Student: What is the target?

Tutor: It is a YpoC-like domain-containing protein from Bacillaceae, possibly just one domain of it. The site is mostly helical and mixes hydrophobic side chains with charged and polar ones.

Student: Here is the target: MELHVPFALDHPFFHELIKSPLVITADITLFSNEISHYSGRGGKRPWNEPRQSVQSLYSGWVGLEEEISEAFKKRDKSAIRASMRKGTGLFLHLLFWSNGQAVTLARFPDISGLTVKPANCGERIQFLVDRPELFHSFIQLRELMDEQYKHFLVNLTKKK

And the starting minibinder: MVEELIEFWADFAKLIKSYDNVPEGFPEFTEEQIRDLVEEYGLEETREFIFDDAEELIEYLRSQ

The two are predicted to dock like this:
């Protein structure tokens, strides 16, 4: 079956993740819910249940962070690029689902419509896509992951 | 020594500023980041990561 990429997810950097999806949990595979959503098909909408789904996304970061770190230690450029793509994709899900929204790449890196986000988030995610091979990009990704999850937790206390 | 690595990056940043067309948001390691990375990865690994970045960034600038 040929993979059709909806316009909202059609960004060259992320095509490989749509072709070879990353499973985070039994119920969460990156982009799979968004593909169904933007294709007009039924299915789960984890962004409507962000308390549980965002926590599940963040739990997947531990293993992925180790994968990226090992790729850098090995100087394996293809593994670095592949694992950084996974990490950047995971961050985008964390970002959008924290805001109760499906991921969209249609205006990437413009995320000005999101209220729960790290400072300078758009500039920072554009850099990850431009230079995934730099060790500095990995450090930035670690910071973005932690900042977003903390912002999400703070936002939950405000929704009481 | 961690101080030598901090000094290397400071000197590298100064060299980069001598180029005409350095993009905005060009990567920087702060002194604090370098100290934290040495604590996490050790001096030898951190040095190699920072040197690898410096090499990549020079190649980028030369390709402009």
């Amino acid at each position: 079956m040929e993979l059709h990429v909806p316009f909202a997810l059609d960004h060259p950097f992320f095509h490989e993740l749509i072709k070879s999806p990353l499973v985070i949990t039994a119920d969460i595979t990156l982009f799979s819910n968004e593909i169904s959503h933007y294709s007009g098909r039924g299915g789960k909408r984890p962004w409507n249940e962000p308390r549980q789904s965002v926590q599940s996304l963040y739990s997947g970061w531990v293993g992925l962070e180790e994968e990226i770190s090992e790729a850098f230690k090995k100087r394996d450029k293809s593994a670095i690029r592949a694992s950084m793509r996974k990490g950047t994709g995971l961050f985008l899900h964390l970002l959008f689902w924290s805001n109760g929204q499906a991921v969209t790449l249609a205006r990437f890196p413009d995320i000005s419509g999101l209220t729960v986000k790290p400072a300078n988030c758009g500039e920072r995610i554009q850099f990850l896509v431009d230079r995934p091979e730099l060790f500095h990009s990995f450090i930035q990704l670690r910071e973005l992951m932690d900042e977003q999850y903390k912002h999400f937790l703070v936002n939950l206390t405000k929704k009481k | 020594m961690v101080e030598e690595l901090i000094e290397f990056w400071a000197d590298f940043a100064k060299l980069i500023k001598s180029y005409d067309n350095v993009p905005e948001g060009f990567p920087e390691f702060t002194e604090e980041q370098i100290r934290d990375l040495v604590e996490e990865y050790g001096l030898e690994e951190t040095r190699e990561f920072i040197f690898d970045d410096a090499e990549e960034l020079i190649e980028y600038l030369r390709s402009q």

Tutor: The binder ends at position 64, so any higher number belongs to the target. Every structure and every effect on binding here comes from computation, with no experiment behind it. Each variant is compared with the baseline, the best design so far.

Student: Do L37F and Y41F together do anything to binding?

Tutor: Yes, they are predicted to strengthen it, and both enter the baseline. In the binder's second helix, F37 lies against the target's F135 and I139, as leucine did. F41 gives up tyrosine's hydrogen bond to S69 but stays against K73 and F135. Greasy rings plausibly suit this hydrophobic patch, though neither swap can claim the gain alone.

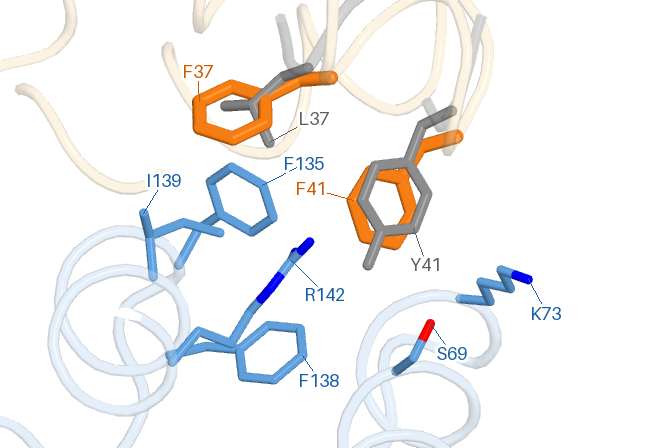
L37F and Y41F near the target's F135, I139 and S69, with old side chains gray, new ones orange and target residues blue. Throughout, dashed lines are the polar contacts of just the one model drawn; the text follows the consensus of the predictions, so the two can differ.

Student: Is E40R with D53N better, worse or a tie?

Tutor: Far worse, by prediction, with no reliable bound arrangement. In the baseline, E40 forms a salt bridge with the target's R142, while D53, in the third helix, hydrogen-bonds to H136 and the backbone of F135 and H136. Arginine may repel R142, and asparagine lacks the charge that suits backbone NH groups.

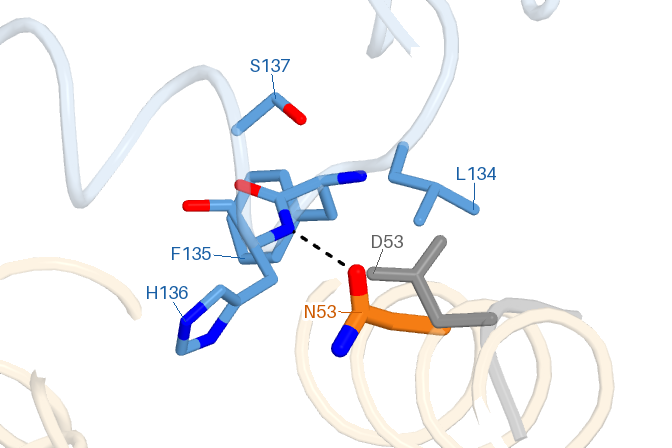
D53N beside the target's L134, F135 and H136.

Student: Is binding preserved with E45W?

Tutor: No, predicted binding drops sharply. E45, in the third helix, only grazes the target's R75, whereas tryptophan rests on F72, K73 and F135. The added contacts don't explain the loss.

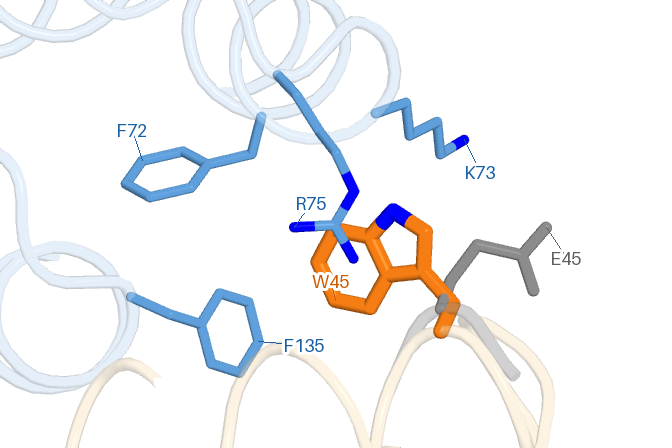
E45W with the target's F72, K73, R75 and F135.

Student: Tell me if F41P with E56V compromises binding.

Tutor: Yes, severely, in the model. Position 41 loses its hold on the target's K73 and F135, and proline may also distort the helix. V56 touches L134 just as glutamate did, so I suspect the proline more.

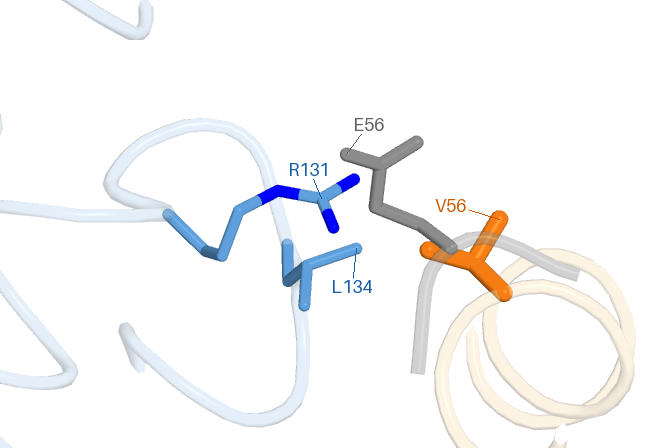
E56V near the target's R131 and L134.

Student: Does pairing F41Y with F49I affect binding?

Tutor: Yes, it is predicted to weaken it greatly. Y41 regains the hydrogen bond to the target's S69, and I49, in the third helix, still meets F72 and F135. However, the binder's links from E40 to R142 and Q33 to E143 disappear. Isoleucine may fill the space less well than a ring, but it isn't tested alone.

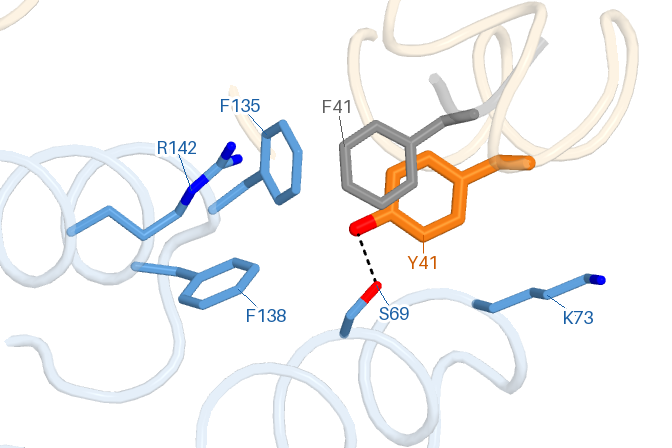
F41Y among the target's S69, K73, F135 and R142.

Student: How would you tag E40M with D53Y: better, worse or tie?

Tutor: Far worse, computationally, and no placement of the binder is trustworthy. Methionine cannot form the salt bridge with R142, and tyrosine is probably too bulky for aspartate's spot against the target's backbone. Either could be responsible.

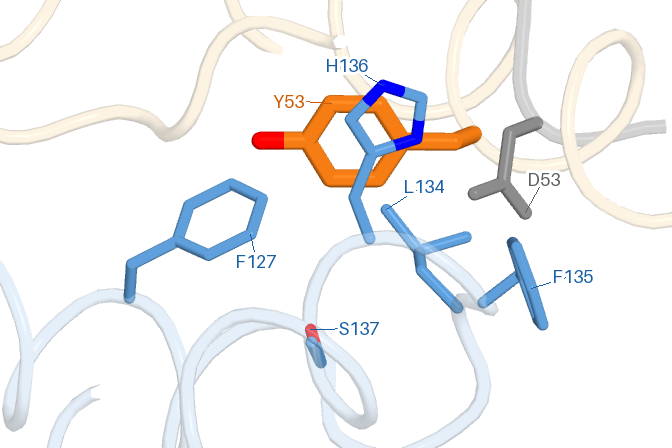
D53Y, overlaid on the baseline's pose, near the target's L134, F135 and H136.

Student: Is binding preserved with E40Q alone?

Tutor: No, it is predicted to fall. The salt bridge goes, and glutamine merely brushes the target's S69, K73 and R142. The two side chains are similar in shape, which suggests the charge helps here.

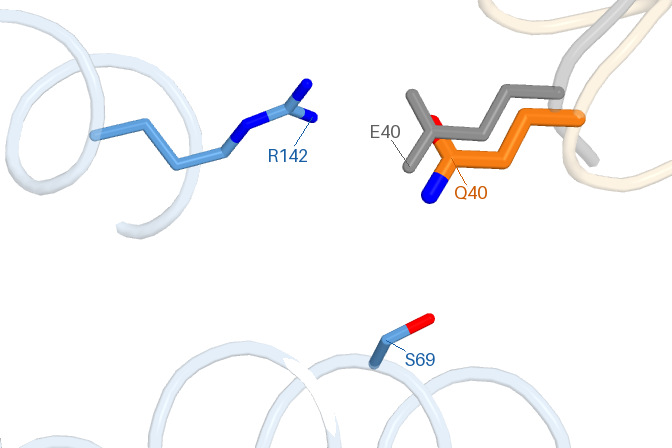
E40Q with the target's S69 and R142.

Student: Tell me whether E45N with F49W compromises binding.

Tutor: It doesn't; predicted binding improves, and both swaps join the baseline. N45 hydrogen-bonds to the target's R75, which glutamate hardly reached. W49 keeps phenylalanine's contacts with F72 and F135 and adds K73. A short polar group beside a broader ring seems to fit, though their shares can't be separated.

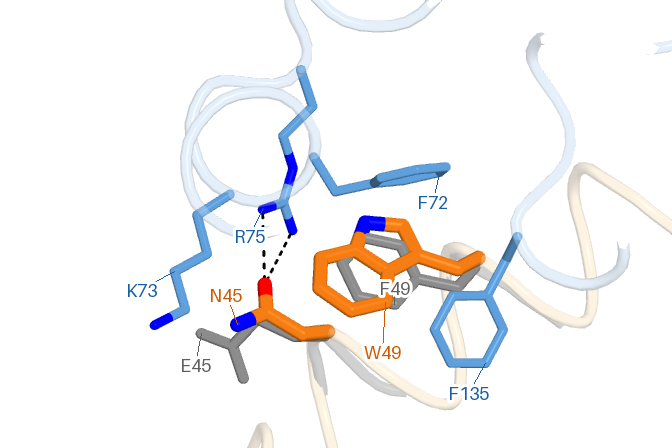
E45N and F49W facing the target's F72, K73, R75 and F135.

Student: Do F26I and S63R do anything to binding?

Tutor: Yes, the model has them weakening it. I26, in the binder's loop, still touches the target's F127, but neighboring P27 no longer does. Near the binder's end, S63 scarcely met R131, and R63 now puts a positive charge close to it. Repulsion or poorer loop packing could account for this.

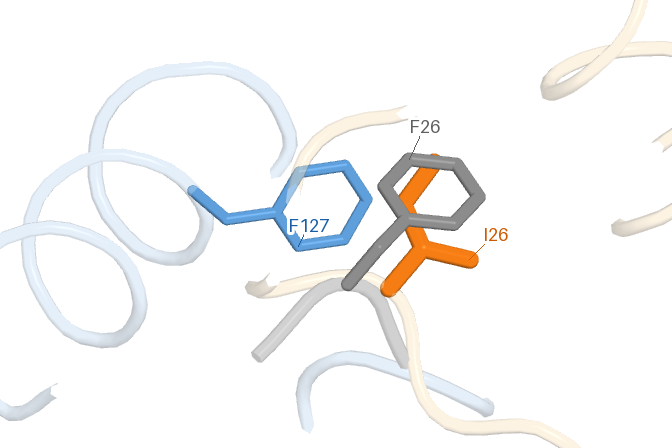
F26I next to the target's F127.

Student: Better, worse or tie for F41H?

Tutor: Far worse, as predicted. Phenylalanine sat against the target's F135, while histidine loses that contact and only skims S69 and K73. Its smaller, more polar ring is probably a poor partner for this hydrophobic surface.

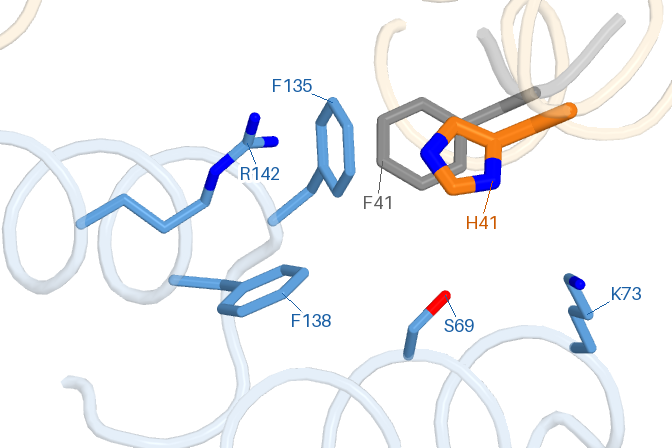
F41H with the target's S69, K73 and F135.

Student: Does binding survive Q33L intact?

Tutor: No, computed binding is reduced. Q33, in the second helix, hydrogen-bonds to the target's E143. Leucine cannot, and finds no lasting contact instead, so this position appears to need a donor.

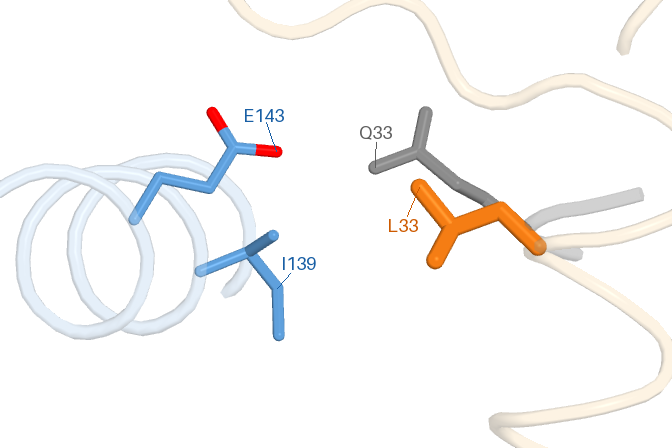
Q33L near the target's I139 and E143.

Student: Tell me if F29Y with E40Q compromises binding.

Tutor: No, predicted binding is about level, so the baseline stays. In the loop, Y29 loses phenylalanine's packing with the target's F135 and I139 but adds a hydrogen bond to H136. Q40 trades the salt bridge for a hydrogen bond to R142 and removes a negative charge near E65. Since E40Q alone cost something on an earlier baseline, either Y29 or the changed surroundings may compensate.

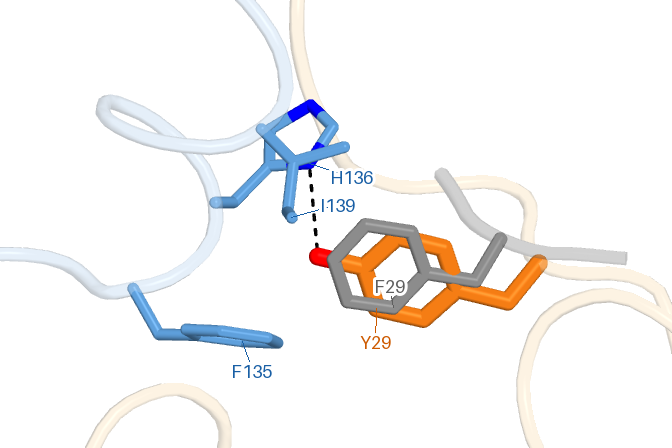
F29Y beside the target's F135, H136 and I139.

Student: Do P27D and F41Y change binding at all?

Tutor: Not really; the pair is predicted to be neutral and isn't kept. P27 lay against the target's F127 and H136, whereas D27 makes a backbone hydrogen bond to H136 and brings like charge near E143. Y41 stays on F135 and hydrogen-bonds to R142. Gains and losses may cancel, and tyrosine at 41 is evidently tolerable in this setting.

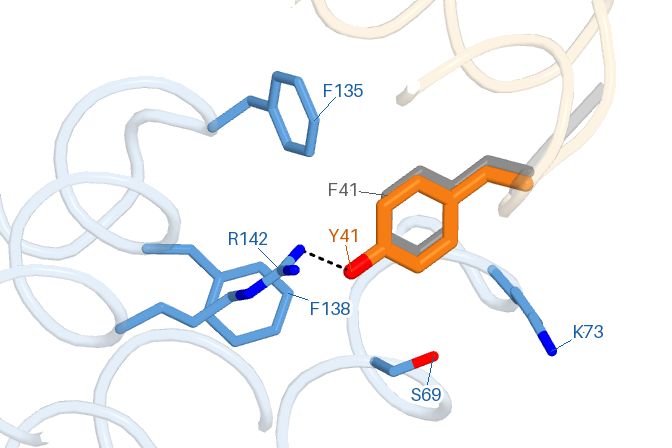
F41Y near the target's F135, F138 and R142.

Student: Tag Q33E as better, worse or tie.

Tutor: Worse, in the prediction. The hydrogen bond to the target's E143 gives way to two acids side by side. As with leucine, the donor is gone, and repulsion probably adds to the cost.

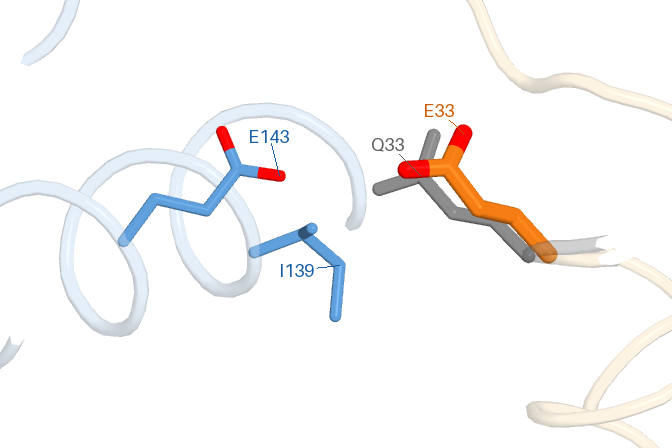
Q33E with the target's I139 and E143.

Student: Is binding preserved with F37E and D53R?

Tutor: No, predicted binding is far poorer, and no convincing complex emerges. Glutamate replaces the ring that covered the target's F135 and I139, and arginine replaces the short acid that accepted backbone hydrogen bonds. Both look like chemical mismatches.

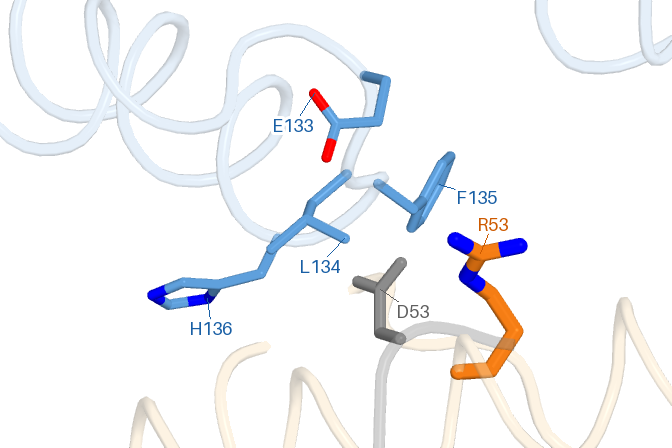
D53R near the target's E133, L134, F135 and H136.

Student: Tell me if W9Y compromises binding.

Tutor: It doesn't; it is predicted to strengthen it, and Y9 enters the baseline. From the first helix, tryptophan simply leaned on the target's H136. Tyrosine keeps that contact and adds a hydrogen bond, the likely source of the gain.

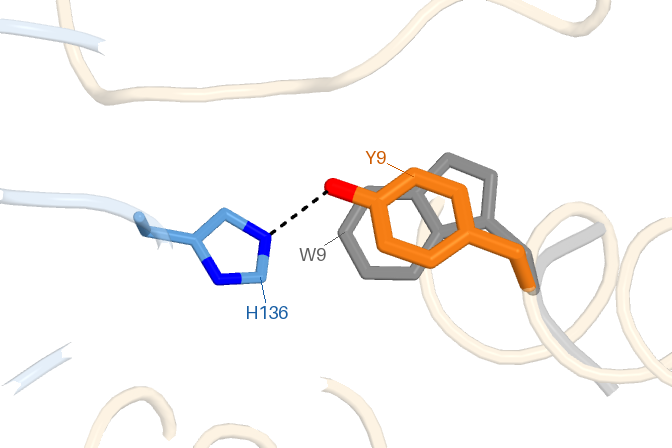
W9Y beside the target's H136.

Student: Does F37Y do anything to binding?

Tutor: Not really; the model calls it about even, and F37 stays. Both rings lie against the target's F135 and I139, and the hydroxyl finds no partner.

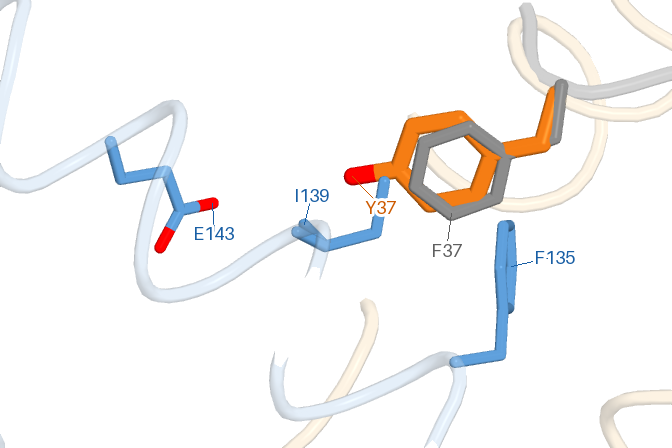
F37Y with the target's F135, I139 and E143.

Student: Which design comes out best?

Tutor: The one carrying W9Y, L37F, Y41F, E45N and F49W, predicted to bind far better than the start, with a confidently modelled interface: MVEELIEFYADFAKLIKSYDNVPEGFPEFTEEQIRDFVEEFGLENTREWIFDDAEELIEYLRSQ

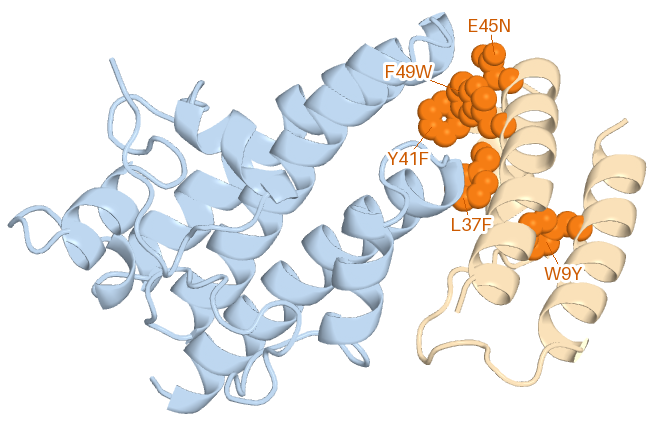
The final complex, with the target pale blue, the binder pale orange and side chains that differ from the start as orange spheres.

Student: So what does this target want from a binder?

Tutor: The predictions favor aromatic rings around the target's F135: phenylalanine or tyrosine at binder position 37, phenylalanine at 41, and tryptophan at 49, which also reaches F72 and K73. The loop's F26, P27 and F29 extend the packing across F127, H136 and I139.

Around that core they favor matched polar partners: Y9 for H136, Q33 for E143, E40 for R142 and N45 for R75. D53, against the backbone of F135 and H136, looks worth keeping, since every variant replacing it loses a reliable pose, though each also carries a second swap.

They disfavor histidine at 41, tryptophan at 45, and leucine or glutamate at 33. Less certainly, because the evidence comes from paired swaps, they argue against proline at 41, isoleucine at 49, an acid at 37, and arginines facing the target's own.